The surface covered by this antibody Fv belonged to a bacterial SnoaL-like domain-containing protein. Helices and strands supplied a mixture of aromatic, polar and acidic side chains, and an adjoining loop offered both hydrophobic groups and backbone available for hydrogen bonding.

Target sequence: MNKQQKKVIENYIKAYNDFDINGMTKDLTENVVFENVSNGNVELRTEGIEEFTKQAELAKQYFTERKQTVEFWEFNNSKVTVGIDYKAVLAVDLPNGMKTGDILQLMGKSEFEFENGKIKSITDKS

Starting antibody: VH: QVQLVQSGAEVKKPGASVKVSCKAFGYSSTAHFIHWVRQAPGQGLEWVGWIDPGSGETRYAQKFQGRVTMTRDTSISTAYMELSRLRSDDTAVYYCARLNIGRWFISYSWGQGTMVTVSS VL: DIQMTQSPSSVSASVGDRVTIACQASQYLDRGPNWYQQRPGKAPQLLIYKGNLFKSGVPSRFSGSGSGTDFTLTINSLQPEDFATYYCQQDDTDTVTFGGGTKLEIK

In silico complex, binder last:
Amino acid sequence: MNKQQKKVIENYIKAYNDFDINGMTKDLTENVVFENVSNGNVELRTEGIEEFTKQAELAKQYFTERKQTVEFWEFNNSKVTVGIDYKAVLAVDLPNGMKTGDILQLMGKSEFEFENGKIKSITDKS
Amino acid sequence: QVQLVQSGAEVKKPGASVKVSCKAFGYSSTAHFIHWVRQAPGQGLEWVGWIDPGSGETRYAQKFQGRVTMTRDTSISTAYMELSRLRSDDTAVYYCARLNIGRWFISYSWGQGTMVTVSS
Amino acid sequence: DIQMTQSPSSVSASVGDRVTIACQASQYLDRGPNWYQQRPGKAPQLLIYKGNLFKSGVPSRFSGSGSGTDFTLTINSLQPEDFATYYCQQDDTDTVTFGGGTKLEIK
């Protein structure tokens, strides 16, 4: 169980890092729920694989390079928490003062919930 | 649970000043500028200005030049907007906001708003 | 400062309708404007960044178009949750300017 869950998540993270949307969606349920939470606020929510895919395609436009590096794993039955060190290079200028080519670096977690060997929810926390 | 927490409502007389605070929990390298936006009752949004909390640099909308001062205290992650020589048409809800970018999104986080009422 | 002129100021529509909201900038924008949705009593929320970068979870019925100085937000097949006020906004310079808003009301 832990080995299978770990493999699915590793494939998902590799696909993210490679800008491979098909690889990211391969092991998601049809009704997958994705949330991004920052300082306790839901900044982004998608319901279902179509909305997830649309957002994943959009997010490719923000960066020329992006990489999630796993720092730790916590397994608890159907739930898996992954510590993430994130580094990316901006593709656009932003009104917060950041410019194209600037490095975005942050630390966070990803919480995965499994159903029948597939990911049914992802919560990214920063 | 609000990422940006603002000071409470204020009632002021014409000619006075008001200083609104905005505490930004967990200042991040990805969220530099704090923008201030106001909305008079029943009216649209109006940008007041921004401050870069790192450098202290500011920009103000032309309408507010000479009446607004934006400052910050980095030790408590708090930005301030002070509006002087208040008049009745300054009655509005004042919001602070910042742009966020993460692994997946570009968004604005907004404070809950601070009602400033100017009446004689 | 760039001025943003938004029209109409209000529109009444029914669930299932198509609505188009116009926004005109006083100067050329390198990219399109941002578009915001504001429900009563709530802070505004971003829908579209720079003309075509959607905030997450934006339904496919929303689209932004236009170039130069003339831009539109289109909502196909209105849903009950779409009844709100919509703002365009430019941030192409060191300053920011909002349009006057369009209130979308249920008929």

Every structure and binding outcome described here came from computation rather than experiment. The prefixes H: and L: mark the antibody's heavy and light chains, and unprefixed residues belong to the target. Numbering is sequential along each chain. Each mutant was compared with the parent sequence, meaning the best design up to that point.

## Mutant 1: H:Thr30, H:His32 and H:His35

According to the prediction, the mutant combining H:Thr30Phe, H:His32Ser and H:His35Arg bound the target worse than the parent sequence, and it was discarded. H:Thr30 had made a backbone hydrogen bond with Asn96 and rested against Leu104. Phenylalanine kept Leu104 and reached Met98, but the hydrogen bond disappeared. H:Ser32 only grazed Asn96, as histidine had, while H:Arg35 made fuller contact with Pro95. The added packing may not have repaid the lost bond, although no single replacement could be blamed.

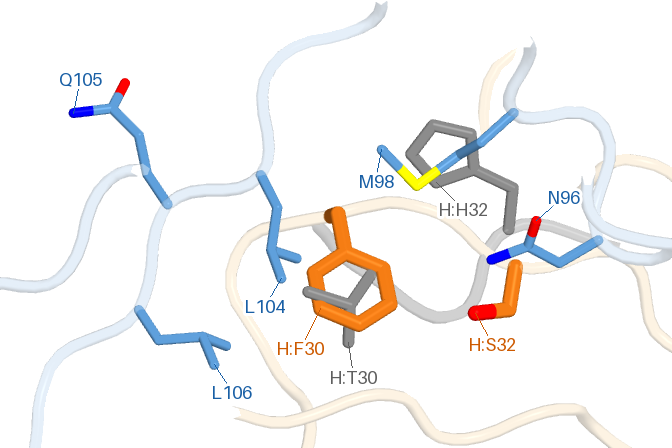
H:Thr30Phe and H:His32Ser near Asn96, Met98 and Leu104, with the old binder laid onto the new pose, old side chains gray, new ones orange and target residues blue. These views use one predicted model apiece and draw its polar contacts as dashes; the text follows the consensus of the predictions, so the two can differ.

## Mutant 2: H:Phe33

Our model suggested that H:Phe33Leu hindered recognition of the target, so phenylalanine stayed. Its ring had lain against both Asn96 and Gly97, whereas leucine reached only Asn96. A new contact between H:Tyr108 and Pro95 did not compensate. A flat ring probably covered the backbone around the glycine better than a branched side chain could.

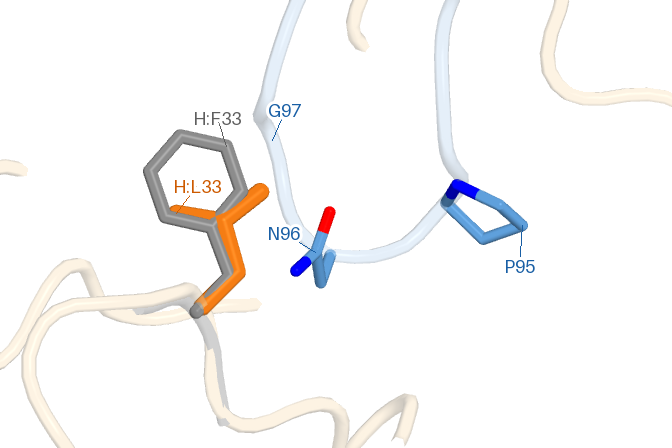
H:Phe33Leu beside Pro95, Asn96 and Gly97, with the old binder superimposed on the new pose.

## Mutant 3: L:Ser56

With L:Ser56Asp, interaction with the target was expected to be essentially unaffected, and the replacement was not kept. Serine had touched Leu44. Aspartate instead hydrogen-bonded to Gln55 and Tyr62 and leaned against that tyrosine. A carboxylate must shed water to form such bonds, a cost that may have cancelled their benefit.

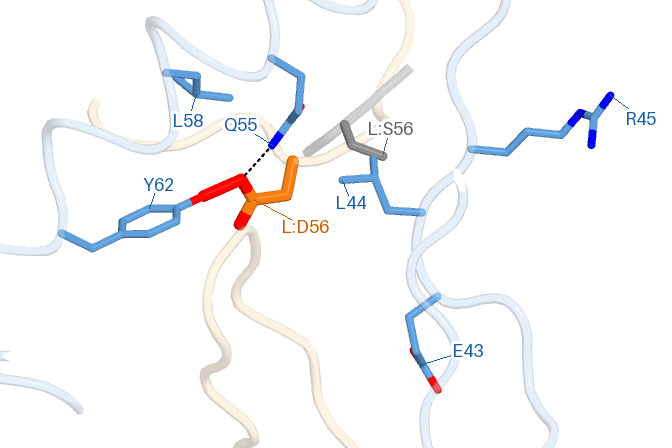
L:Ser56Asp with Leu44, Gln55 and Tyr62.

## Mutant 4: L:Leu53

In the L:Leu53Phe mutant, the antibody's predicted hold on the target was about the same, and the parent sequence stood. Contact at this position moved from Gln61 to Tyr62, while L:Tyr49 lost touch with Pro95. The larger ring appeared to exchange contacts without a net gain.

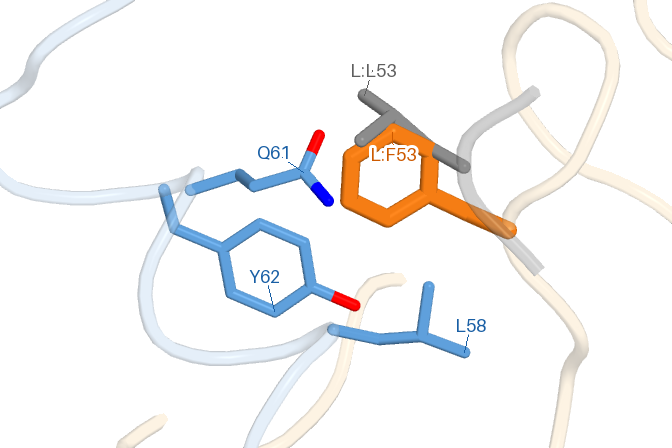
L:Leu53Phe beside Leu58, Gln61 and Tyr62.

## Mutant 5: H:Phe33, H:Trp104 and L:Phe54

The combination of H:Phe33Asn, H:Trp104Arg and L:Phe54Trp was predicted to bind far worse than the parent sequence and was rejected. H:Trp104 had nestled among Tyr16, Met24, Phe34, Phe52, Gln55 and Ala56, hydrogen-bonding to Asp124 and, through backbone, to Gln55. H:Phe33 had covered Asn96 and Gly97, and L:Phe54 had touched Leu58. The mutant could not be placed reliably on the target, so its contacts were unknown. Introducing a charge into the tryptophan's largely hydrophobic pocket was a plausible cause, though the other replacements could have contributed.

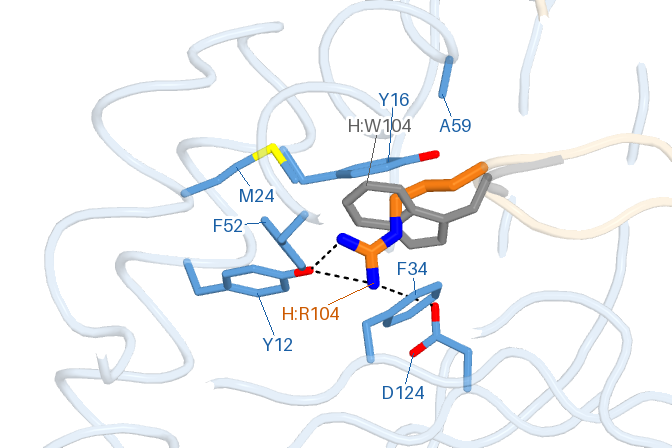
H:Trp104Arg with Tyr16, Met24, Phe34, Phe52 and Asp124.

## Mutant 6: H:Phe33, H:Arg103 and L:Leu53

Our model suggested that H:Phe33Met, H:Arg103Leu and L:Leu53Lys together severely hindered recognition, and none was retained. H:Arg103 had formed a salt bridge with Asp124, lain against Tyr86, and hydrogen-bonded to Gln68, Ser110 and the backbone of Lys109. A leucine side chain can supply neither the charge nor those bonds. No dependable complex emerged, however, and the accompanying replacements also altered residues that had met Asn96, Gly97 and Gln61.

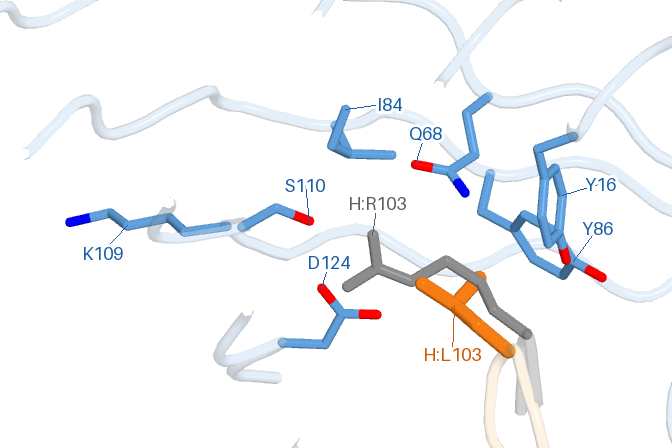
H:Arg103Leu with Gln68, Tyr86, Lys109, Ser110 and Asp124.

## Mutant 7: H:Arg103

With H:Arg103Trp alone, interaction was predicted to be disfavoured, and arginine remained. The mutant's position on the target was uncertain, but this single replacement showed that the arginine mattered in its own right. Tryptophan offers bulk and a hydrogen-bond donor, yet it is neutral and rigid. It probably could not reproduce the polar network around Asp124.

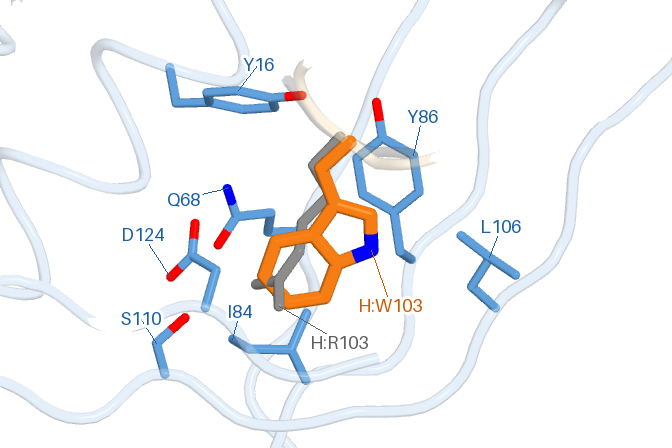
H:Arg103Trp with Gln68, Tyr86, Ser110 and Asp124.

## Mutant 8: L:Asp94

In the L:Asp94Glu mutant, the computed hold on the target was practically unchanged, so aspartate stayed. Neither acid made a lasting contact with the target, which fitted the neutral result. Elsewhere, H:Gln1 gained packing against Asn41 without evident benefit.

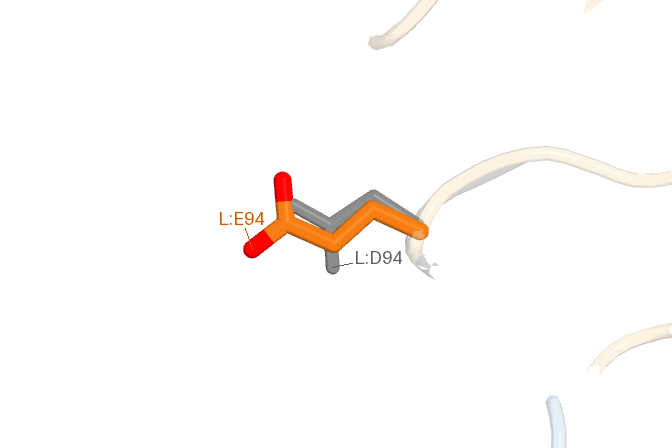
L:Asp94Glu, with the old binder laid onto the new pose and no target residue near enough to draw.

## Mutant 9: H:Gly26, H:Arg103 and L:Asp91

According to the prediction, the mutant carrying H:Gly26Tyr, H:Arg103Phe and L:Asp91Gly bound far worse than the parent sequence, and it was dropped. Previously, H:Gly26 had brushed Asn39, H:Arg103 had paired with Asp124, and L:Asp91 had rested on Pro95. No trustworthy arrangement was obtained for the mutant. Losing the arginine's polar network was again a likely contributor, although its share could not be separated.

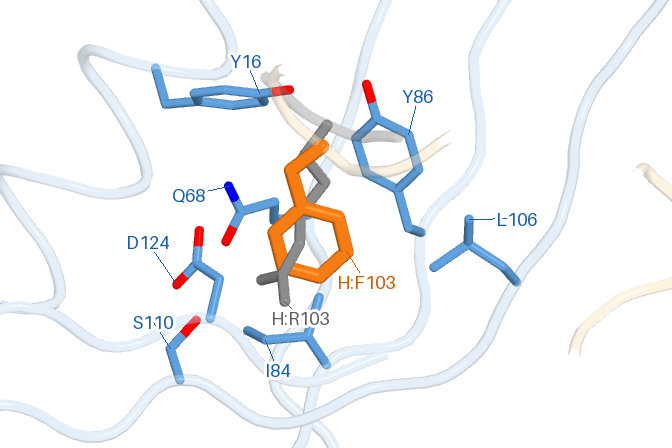
H:Arg103Phe with Tyr16, Gln68, Tyr86 and Asp124.

## Mutant 10: H:Phe105

Our model suggested that H:Phe105Ala enhanced recognition of the target, and this mutant became the parent sequence. Phenylalanine had pressed against the polar residues Asn36 and Glu43, whereas alanine merely skimmed Tyr62. The gains appeared at neighbouring positions: H:Ile101 now met Tyr62, and H:Arg103 added a hydrogen bond to the backbone of Lys125. Removing a bulky ring from polar surroundings may have let the CDR-H3 loop settle more favourably.

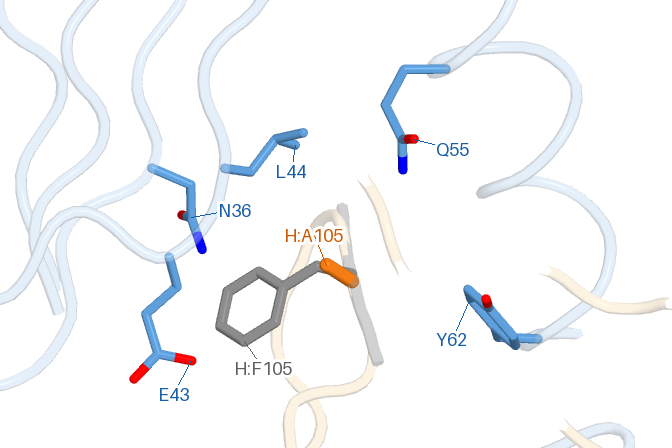
H:Phe105Ala near Asn36, Glu43 and Tyr62.

## Mutant 11: H:His32, H:Ile106 and L:Asn52

With H:His32Leu, H:Ile106Leu and L:Asn52Leu, interaction was predicted to be favoured, and all three were carried forward. H:Leu32 preserved the contacts with Asn96 and Met98 that histidine made in the parent sequence. H:Leu106 kept Tyr62 and added Leu94, while L:Leu52 reached Leu58, where asparagine had lacked a stable partner. H:Ser107 also gained packing against Glu43, but L:Tyr49 lost its contacts with Asp93, Leu94 and Pro95. The new hydrophobic contacts may have outweighed that loss, though the credit belonged to the set as a whole.

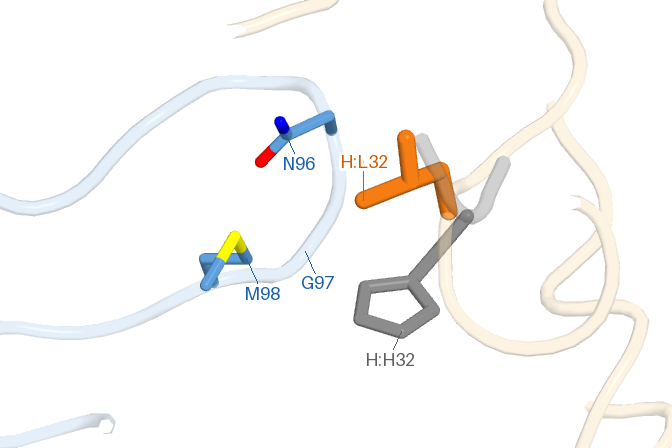
H:His32Leu beside Asn96, Gly97 and Met98.

## Mutant 12: H:Tyr27, H:His35 and H:Arg103

In the mutant with H:Tyr27Leu, H:His35Met and H:Arg103Leu, the predicted hold was much weaker, and the parent sequence was retained. H:Tyr27 had made no consistent contact, but H:His35 had hydrogen-bonded to the backbone of Pro95, and H:Arg103 had maintained its network around Asp124. The new complex was too uncertain to interpret. Replacing both polar side chains with hydrophobic ones presumably removed their hydrogen bonds and the salt bridge.

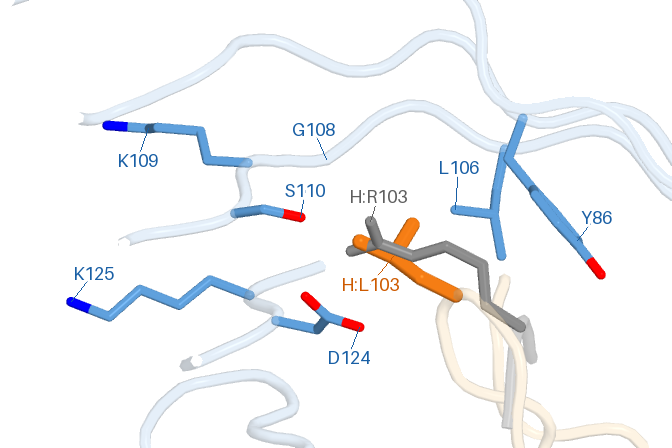
H:Arg103Leu with Tyr86, Lys109, Ser110, Asp124 and Lys125.

## Mutant 13: H:Trp104, H:Tyr108 and L:Phe54

The combination of H:Trp104Arg, H:Tyr108Arg and L:Phe54Thr was predicted to bind far worse than the parent sequence and was set aside. No reliable binding geometry was found. In the parent sequence, H:Tyr108 scarcely reached Pro95 and L:Phe54 no longer had a persistent contact, whereas H:Trp104 filled the aromatic pocket. As in mutant 5, suspicion fell on the loss of tryptophan, although that replacement was not tested alone.

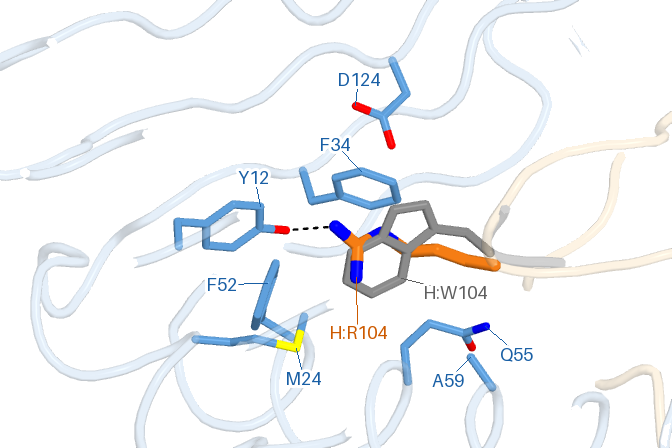
H:Trp104Arg with Met24, Phe34, Phe52, Gln55 and Asp124.

## Mutant 14: H:Leu99

Our model suggested that H:Leu99Pro enhanced recognition, and it was kept. Proline retained leucine's packing against Pro95 and Asn96 but lost a backbone hydrogen bond to Asn96. H:His35 and L:Val96 both gained packing against Pro95, while H:Leu32 parted from Met98. Proline restricts the backbone, and it may have held the base of CDR-H3 in a shape that suited the target loop.

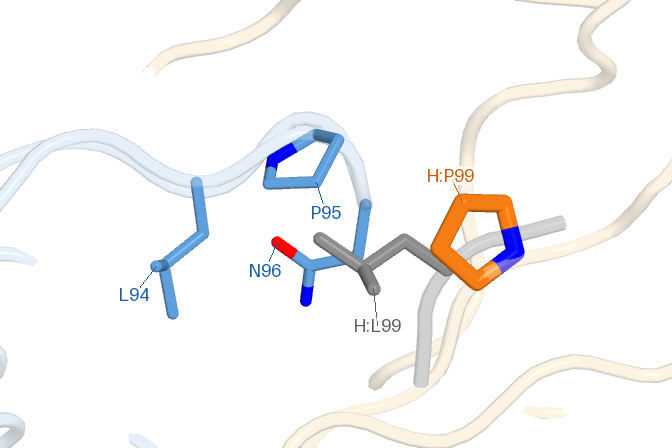
H:Leu99Pro beside Leu94, Pro95 and Asn96.

## The resulting design

The best design carried H:His32Leu, H:Leu99Pro, H:Phe105Ala, H:Ile106Leu and L:Asn52Leu. It was predicted to bind far better than the starting antibody, and its interface was modelled with confidence.

Final antibody: VH: QVQLVQSGAEVKKPGASVKVSCKAFGYSSTALFIHWVRQAPGQGLEWVGWIDPGSGETRYAQKFQGRVTMTRDTSISTAYMELSRLRSDDTAVYYCARPNIGRWALSYSWGQGTMVTVSS VL: DIQMTQSPSSVSASVGDRVTIACQASQYLDRGPNWYQQRPGKAPQLLIYKGLLFKSGVPSRFSGSGSGTDFTLTINSLQPEDFATYYCQQDDTDTVTFGGGTKLEIK

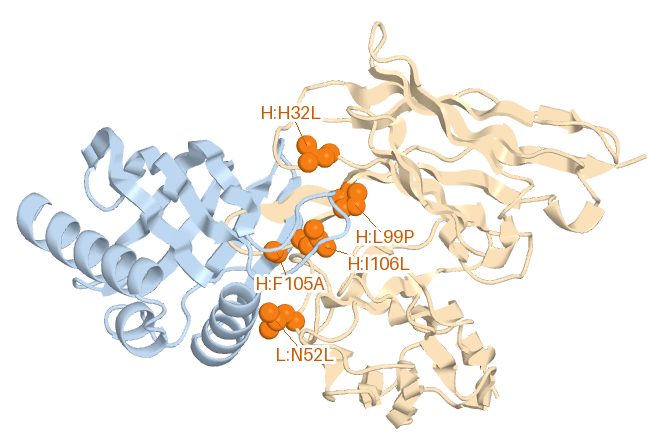
The whole final complex, with the target pale blue, the binder pale orange and side chains that differ from the start shown as orange spheres.

The predictions favoured an interface built on two CDR-H3 anchors. H:Arg103 supplied a positive charge and hydrogen-bond donors to the site around Asp124, Gln68 and Ser110, and H:Trp104 supplied a large aromatic ring to the pocket lined by Tyr16, Met24, Phe34 and Phe52. Around them, the preferred design had a small side chain at H:105 and aliphatic ones at H:101 and H:106, against Tyr62 and the loop containing Leu94. That loop was best covered by an aromatic ring at H:33 and proline at H:99, with hydrogen bonds from H:Thr30 and H:His35 intact. The leucines at H:32, H:106 and L:52 were supported only as a group.

Single replacements at L:53, L:56 and L:94 made little predicted difference. The changes to avoid, by these predictions, were hydrophobic residues in place of H:Arg103, loss of the ring at H:33 and, less directly established, a charged residue in place of H:Trp104.